His19 is the residue to look at first on this target. It sits at the end of a helix, beside Phe20, and its side chain can both hydrogen-bond and stack against a neighbour. Next to it runs a strand, Leu37 to Ile41, which offers apolar side chains and free backbone. On the far side, a glycine-rich loop (Gly83 to Gly85) leads into Phe86. The protein is the Fe-S cluster assembly iron-binding protein IscA from a Chloroflexota bacterium, and the sequence used may be one domain of it.

Every structure and every effect on this page is computed by a structural model, not measured: likely, but unverified.

Target sequence: MVQITERASTELRRLLTDHFARPQQGVRLRLNDAGDLAMTIDVPHAGDSIIRRDNLPVLIVDGRLAARLAQRVLDYPAESGTGGGFSLRWRTSEQPQQ

The binder is a nanobody. Numbering runs sequentially along each chain, not by an antibody scheme.

Starting nanobody: QVQLVETGGGLVQAGGSLRLSCATSGFTFSSYLMGWYRQAPGKERELVASIISEGRTEYADSVKGRFTISRDNAKNTISLEMNSLKPDDTAVYYCNIYVVSRNGGDNWGQGTQVTVSS

This is the structural model for those sequences.
Amino acid sequence: MVQITERASTELRRLLTDHFARPQQGVRLRLNDAGDLAMTIDVPHAGDSIIRRDNLPVLIVDGRLAARLAQRVLDYPAESGTGGGFSLRWRTSEQPQQ
Amino acid sequence: QVQLVETGGGLVQAGGSLRLSCATSGFTFSSYLMGWYRQAPGKERELVASIISEGRTEYADSVKGRFTISRDNAKNTISLEMNSLKPDDTAVYYCNIYVVSRNGGDNWGQGTQVTVSS
């Protein structure tokens, strides 16, 4: 399962509010044809991995993609003077081998 | 890298119409969360129109019934048709597409100015 930071959780919930999401909708990560991770707004389906806050979906990833992202962390690092953007990094505890 | 270029702004009298266009590059156009935002002087940027996956659209109450967001996947463009414009619609308009960046950072263009005179 992908992990998210508190910054990312806050920004995902802001994104859902900004885009008029209904309570049962969350941000779905998708791998597009070019290999980019895109975001959409969707409801959970059977087999999805779901990150919830206050019992509401925040992030939704299908089982195949969730397995590929299992050692990743979704973050929202601040940029200088801006709102920043979503990024993926490795889980720190998963890379101690050197 | 995703690049966004907004065009179609200008000066228009109240009651007039404009069509904004957003050219996108650096990715394959598909089902993305997309939006048009605006920022008036002294105000925070606000979303006015959104395309959610599978062509579902949502609008801010202040523009509902007057603005229409659309996309053309073949041309990699997003458009905002604005009708019955009011002075309160005066702002810089930006498009955005939500992608997880491998390098981090925002994907905002320079915007296009819309000025509505009374």

In the starting model, three binder residues gather at His19: Tyr37 and Ser50 hydrogen-bond to it, and Leu47 rests against it. Leu33 and Tyr98 cover Leu15 and the strand, and both pair with Met39 through their backbones. Val100 fills an apolar patch made by Leu37, Leu74 and Phe86. Glu58 lies against Phe20, and Arg102 hydrogen-bonds to the backbone of Gly35.

## Ser50Thr

Ser50Thr — predicted call: no difference. The current lead stays as it is. Ser50, in the second CDR loop, hydrogen-bonds to the target's His19 and rests against it. Thr50 does both as well. The likely reason is that threonine keeps the hydroxyl group and adds only one methyl.

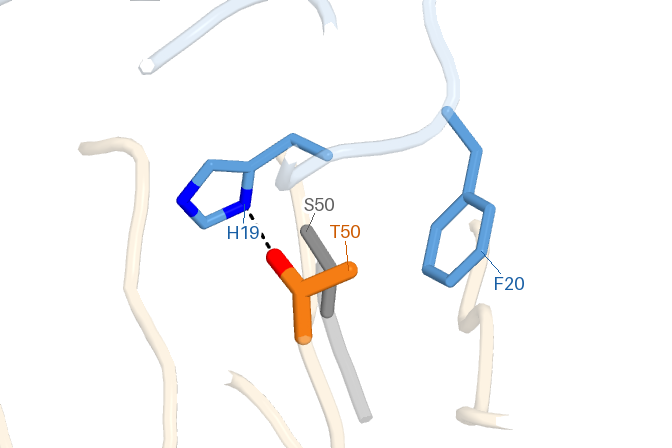
Ser50Thr beside target residues His19 and Phe20, with the old side chain in gray, the new one in orange and the target's residues in blue. Here and below, any dashes link polar atoms that lie close in one sampled model; the text follows the consensus of the predictions, so the two can differ.

## Ser31Thr

Predicted binding strength for the Ser31Thr mutant seems level with that of the current lead, which is kept. Ser31 is in the first CDR loop, at the edge of the interface, where it only grazes the target's Ala38. Thr31 grazes Thr40 instead, and the neighbouring Tyr32 now leans on Asn32 of the target. A small polar residue replaces another at a spot with little contact, which probably explains the flat result.

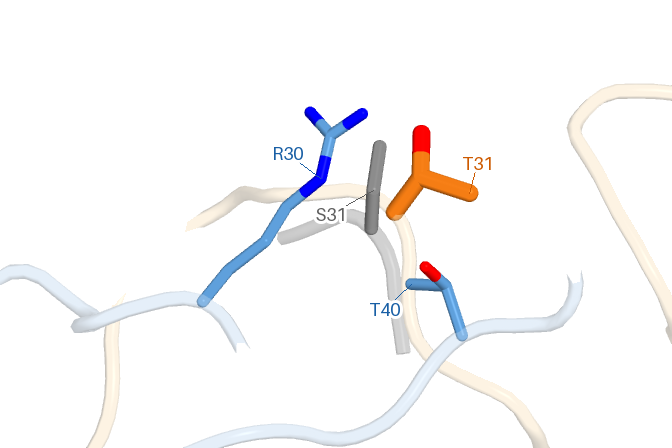
Ser31Thr, with target residues Arg30 and Thr40.

## Glu58Lys

In the Glu58Lys mutant, predicted recognition of the target is equal to that of the current lead, so the mutation is not carried forward. Glu58, in the second CDR loop, lies against the target's Phe20. Lys58 does the same with the opposite charge, and Trp108 of the binder gains a side-chain hydrogen bond to the backbone of Gly84. Phe20 is uncharged, so the sign of the charge here probably matters little.

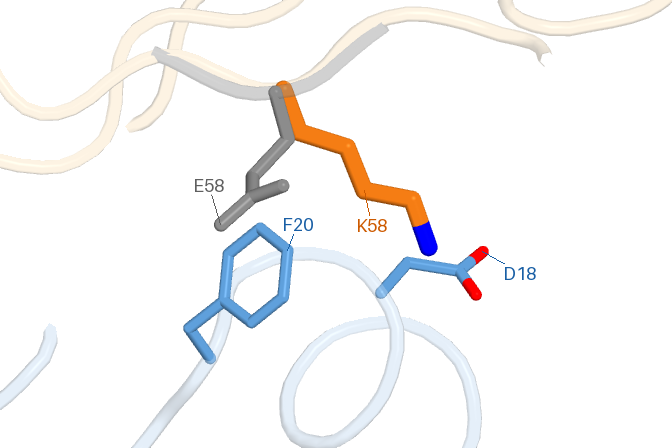
Glu58Lys near target residues Asp18 and Phe20, with the old binder laid onto the new pose.

## Ser31Leu

Ser31Leu — predicted call: no difference. The current lead remains. This is the same edge position in the first CDR loop, now given a large apolar side chain. Ser31 grazes Ala38 of the target, while Leu31 holds no steady contact at all. The likely reading is that the new side chain finds no apolar surface within reach, and that little was there to lose.

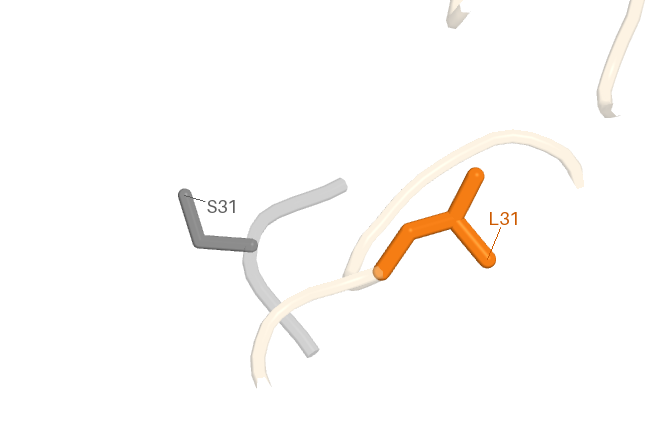
Ser31Leu, with the old binder laid onto the new pose and no target residue close enough to be drawn.

## Arg102Glu

Predicted binding strength for the Arg102Glu mutant seems higher than for the current lead, and Glu102 is carried forward. Position 102 is in the third CDR loop. Arg102 hydrogen-bonds to the backbone of the target's Gly35. Glu102 gives that up and sits loosely near Arg72, Leu88 and Trp90. Elsewhere, Ile52 comes to rest on His19, and Trp108 hydrogen-bonds to the backbone of Gly84. A plausible reason for the gain is charge: an acid suits the neighbourhood of Arg72 better than a second arginine does.

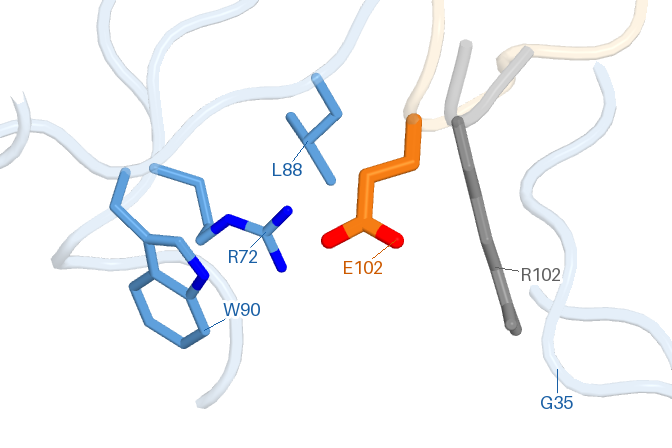
Arg102Glu among target residues Gly35, Arg72, Leu88 and Trp90.

## Gly26Thr with Gly104Arg

In the mutant with both Gly26Thr and Gly104Arg, predicted recognition of the target is equal to that of the current lead, and neither mutation is kept. Gly26, in the first CDR loop, lightly touches Asp36 of the target, and Thr26 loses that touch. Gly104, in the third, brushes Phe86 and Ser87, and so does Arg104. Binder residue Val99 settles against Asp36. Both positions make only slight contact before and after, which fits the small effect, though the pair cannot show what each mutation does alone.

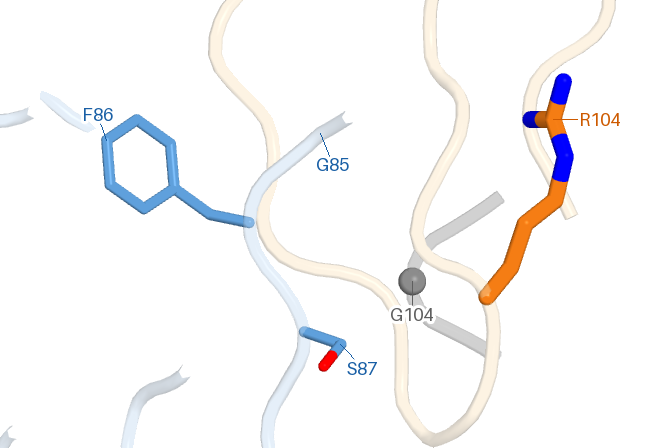
Gly104Arg, from the double mutant, near target residues Gly85, Phe86 and Ser87.

## Ser31Asn with Tyr59Asp

Ser31Asn with Tyr59Asp — predicted call: no difference. The current lead stands. In this lead, Ser31 skims Arg30, Met39 and Thr40 of the target, and Asn31 has no steady contact. Tyr59, in the second CDR loop, touches Phe20 only lightly, and Asp59 does the same. Both side chains are peripheral, so changing them probably costs little, although offsetting effects cannot be excluded.

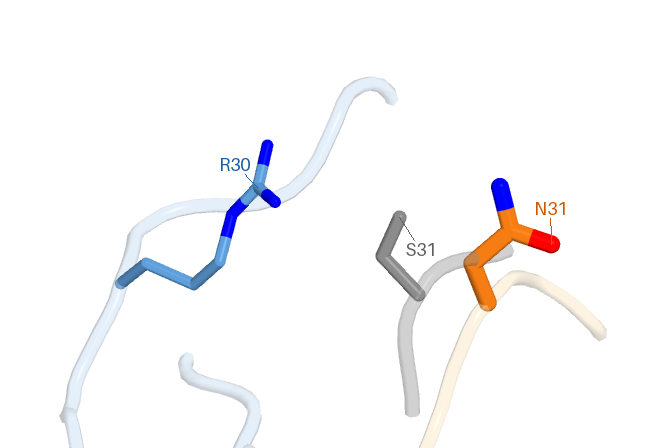
Ser31Asn, from the double mutant, with target residue Arg30.

## Ser101Tyr

Predicted binding strength for the Ser101Tyr mutant seems level with that of the current lead, which keeps Ser101. This residue, in the third CDR loop, pairs backbone to backbone with the target's Phe86 and Leu88. Tyr101 keeps the pairing with Leu88 but not the one with Phe86. Its large aromatic side chain may make up for that loss, but the contacts do not show how.

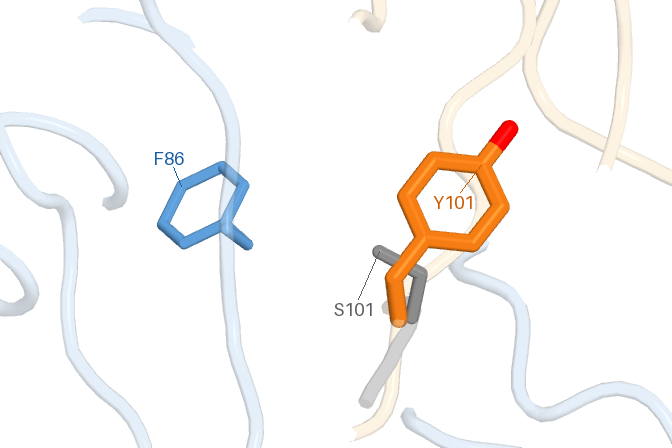
Ser101Tyr next to target residue Phe86.

## Tyr98Glu with Glu102Arg

In the mutant with both Tyr98Glu and Glu102Arg, predicted recognition of the target is far poorer than in the current lead, and both mutations are dropped. Tyr98, in the third CDR loop, covers Leu15 and Met39 of the target and pairs with Met39 through its backbone. Glu102 sits near Arg72. For the double mutant, the model gives no placement reliable enough to read contacts from. A charged side chain is a poor match for the apolar surface under Tyr98, and arginine returns a positive charge near Arg72. Either could contribute, and the pair does not separate them.

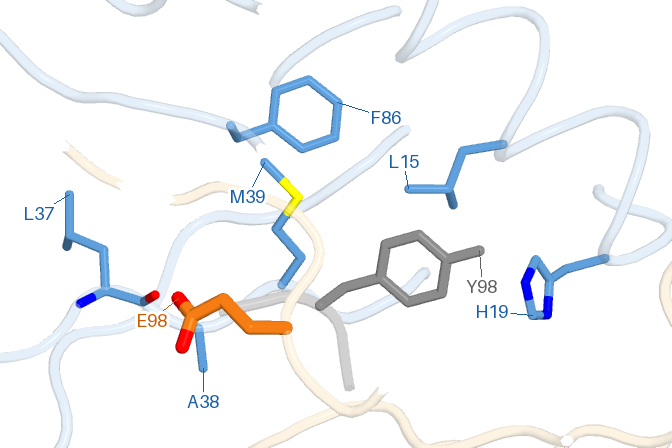
Tyr98Glu, from the double mutant laid onto the earlier design's pose, with target residues Leu15, His19, Leu37, Ala38, Met39 and Phe86.

## Val99Ile

Val99Ile — predicted call: no difference. The current lead keeps Val99. In the third CDR loop, this residue lies loosely near Asp36, Leu37, Ala38 and Phe86 of the target. Ile99 stays near the same group, apart from Ala38. One extra methylene on an apolar side chain probably changes little where contact is this light.

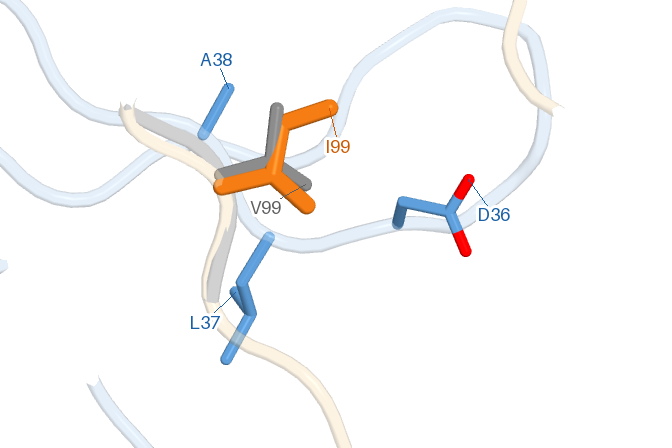
Val99Ile with target residues Asp36, Leu37 and Ala38.

## Tyr98Leu

Predicted binding strength for the Tyr98Leu mutant seems lower than for the current lead, so Tyr98 stays. Leu98 still rests on the target's Leu15 and still pairs with the backbone of Met39, but it no longer covers the Met39 side chain. Other contacts go too: Leu33 comes off Leu15, and Trp108 loses both Gly83 and its hydrogen bond to Gly84. Leucine is apolar but smaller than tyrosine and not aromatic, so it probably covers this surface less well.

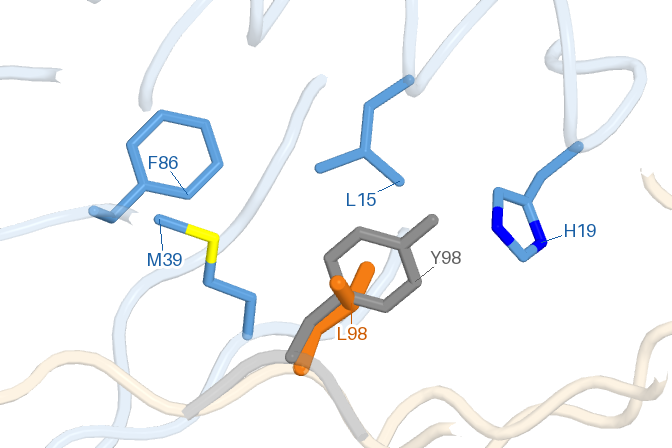
Tyr98Leu with target residues Leu15, His19, Met39 and Phe86.

## Asp106Ser

In the Asp106Ser mutant, predicted recognition of the target is improved over the current lead, and Ser106 is carried forward. Asp106, late in the third CDR loop, places a negative charge close to the target's Glu79. Ser106 has no charge and lightly touches Gly84 and Gly85. Ile52 loses its contact with His19, yet the balance is still favourable. Relief of the repulsion between two acids is the likely reason.

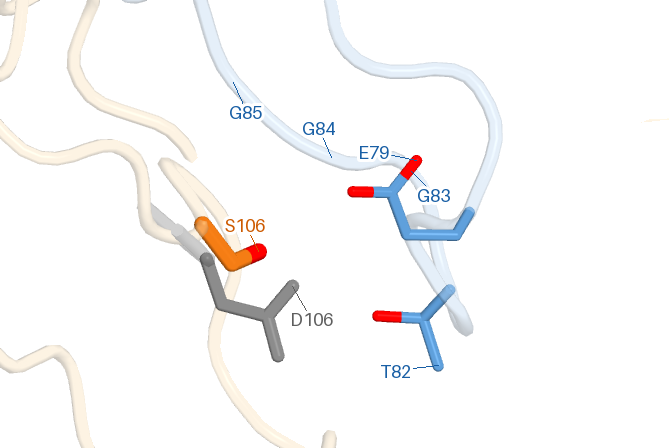
Asp106Ser near target residues Glu79, Thr82, Gly83, Gly84 and Gly85.

## Ser101Tyr, second test

Ser101Tyr — predicted call: better. Tyr101 now joins the current lead, although the same mutation made no difference before Ser106 was in place. This time the backbone pairing with both Phe86 and Leu88 of the target survives, and the backbone of Gly104 gains a hydrogen bond to Ser87. On the other side, Arg45 loses its hydrogen bond to the backbone of Thr82, and Ser50 loses its own to His19. Keeping the Phe86 pairing may be what separates this test from the first.

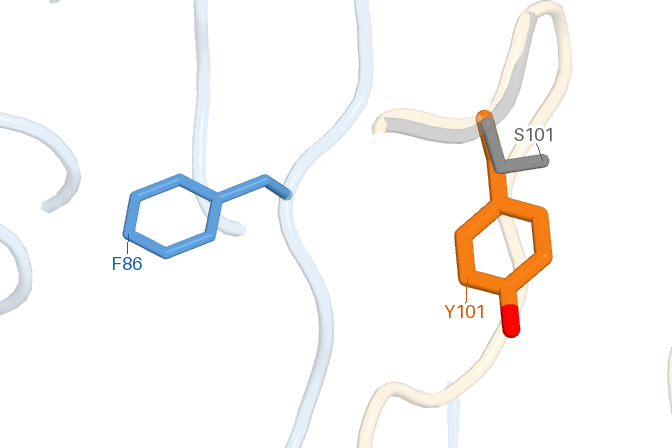
Ser101Tyr, tested again in the later design, next to target residue Phe86.

## Tyr32Met with Val100Leu

Predicted binding strength for the mutant with both Tyr32Met and Val100Leu seems far lower than for the current lead, which is left unchanged. Tyr32, in the first CDR loop, rests on Arg30 and Ala38 of the target, whereas Met32 only skims Met39. Val100, in the third, fills the patch formed by Leu37, Met39, Leu74, Phe86, Ser87 and Leu88. Leu100 keeps only Leu37, Leu74 and Phe86, and loses the backbone pairing with Leu37. Tyr101 and Gly104 also lose backbone bonds, to Phe86 and Ser87. New contacts from Ser50 and Tyr98 to His19 do not compensate. The poorer fit of both side chains probably contributes, but their shares are unknown.

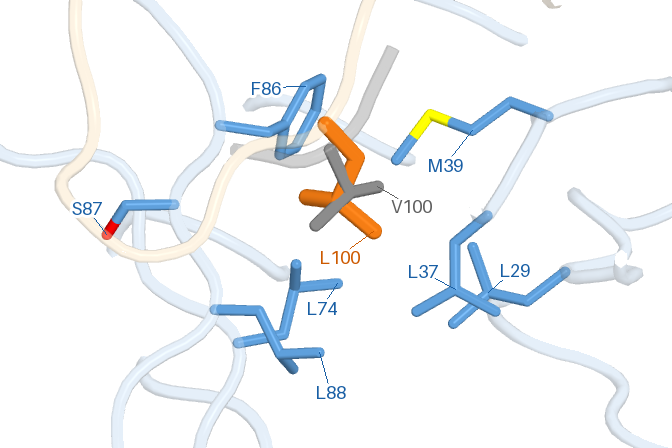
Val100Leu, from the double mutant, among target residues Leu29, Leu37, Met39, Leu74, Phe86, Ser87 and Leu88.

## Gly105Phe

In the Gly105Phe mutant, predicted recognition of the target is far poorer than in the current lead, so Gly105 remains. This glycine, in the third CDR loop, passes close to Ser80, Gly84 and Gly85 of the target. Phe105 touches only Gly85, and lightly. Farther off, Thr28 leaves Ala34, while Tyr37 trades Asp18 for His19 and Ser50 regains His19. Phenylalanine is probably too bulky for a place occupied by the smallest residue.

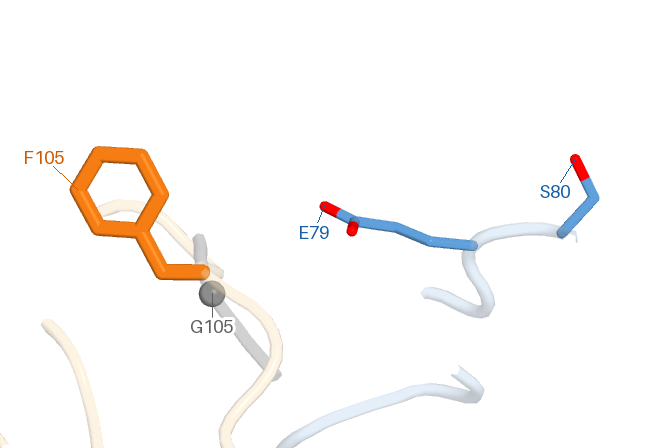
Gly105Phe with target residues Glu79 and Ser80.

## Glu58Val with Val99Ile

Glu58Val with Val99Ile — predicted call: better. Both mutations enter the current lead. Glu58 only skims His19 and Phe20 of the target in this lead, while Val58 rests firmly on Phe20. Ile99 touches Leu37 and Phe86 as lightly as Val99 did, and Ser50 regains its hydrogen bond to His19. An apolar side chain suits Phe20, so Val58 is the likelier source of the gain. Val99Ile alone made no difference in an earlier lead, but the two are not separated here.

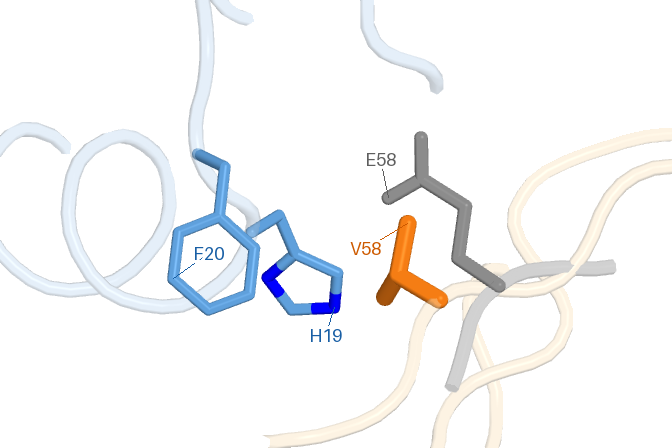
Glu58Val, from the double mutant, near target residues His19 and Phe20.

## Tyr101Asn

Predicted binding strength for the Tyr101Asn mutant seems lower than for the current lead, and Tyr101 stays. The contacts do not explain this. Asn101 keeps the backbone bonds to Phe86, Ser87 and Leu88 of the target, and its side chain adds a hydrogen bond to the backbone of Phe86. Tyr98 also pairs with the backbone of Met39, and Ile99 settles on Asp36. The loss of the large aromatic side chain may matter in a way the contacts miss.

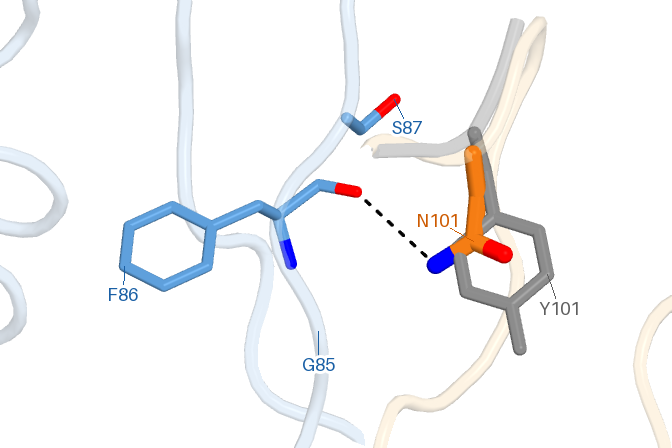
Tyr101Asn with target residues Gly85, Phe86 and Ser87.

## Val100Ile

In the Val100Ile mutant, predicted recognition of the target is equal to that of the current lead, which keeps Val100. Val100 rests on Leu37, Met39, Phe86, Ser87 and Leu88 of the target. Ile100 holds on to Leu37, Met39 and Leu88 but loses the other two. The two side chains are close in size and equally apolar, which probably keeps the effect small.

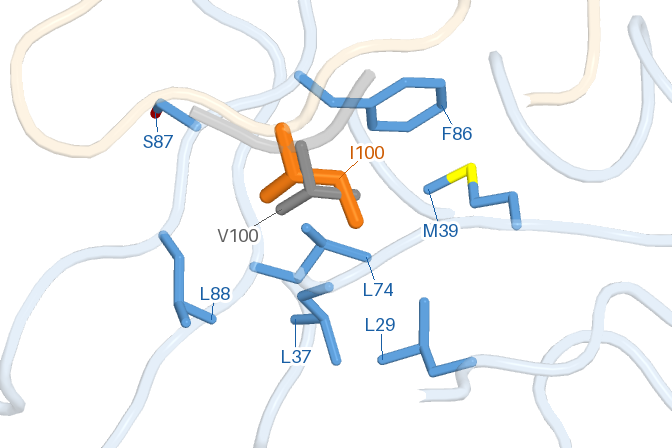
Val100Ile among target residues Leu29, Leu37, Met39, Leu74, Phe86, Ser87 and Leu88.

## The best design and what the target wants

The overall best is the lead carrying Glu102, Ser106, Tyr101, Val58 and Ile99, and it is predicted to bind far better than the starting nanobody.

Best design: QVQLVETGGGLVQAGGSLRLSCATSGFTFSSYLMGWYRQAPGKERELVASIISEGRTVYADSVKGRFTISRDNAKNTISLEMNSLKPDDTAVYYCNIYIVYENGGSNWGQGTQVTVSS

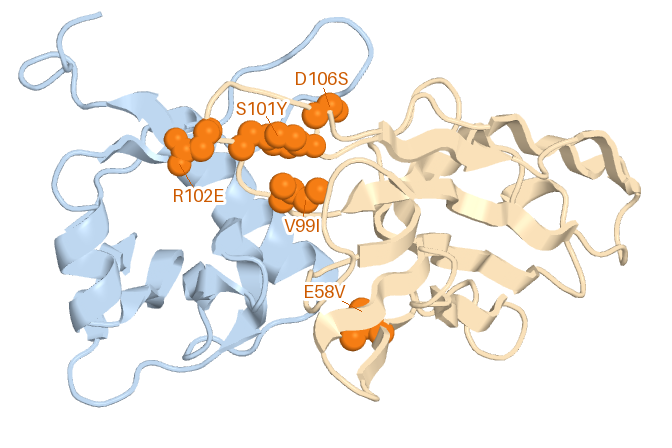
The whole final complex, with the target in pale blue, the binder in pale orange and the side chains that differ from the start as orange spheres.

In its model, Glu102 forms a salt bridge with the target's Arg72, and the Ser106 side chain hydrogen-bonds to the backbone of Gly84.

The predictions favor a binder that meets each part of this surface with matching chemistry. Over Leu15, Met39 and Phe86, position 98 wants a tyrosine: leucine is predicted to be worse, and glutamate fails badly in a pair with Arg102. Position 100 wants a compact apolar side chain. Valine and isoleucine serve equally, while leucine is in doubt, having been tried only alongside Met32. Near Arg72, position 102 favors an acid over arginine. Near Glu79, position 106 favors a small neutral residue over an acid.

Against Phe20, position 58 probably prefers an apolar side chain, though valine was tried only together with Ile99. Position 101 favors tyrosine once Ser106 is present, for reasons the contacts leave open. Position 105 should stay glycine, or at least avoid a bulky aromatic. Position 50 needs a small hydroxyl residue to reach His19, and serine and threonine do equally well. Position 31 tolerates many side chains and offers little to gain.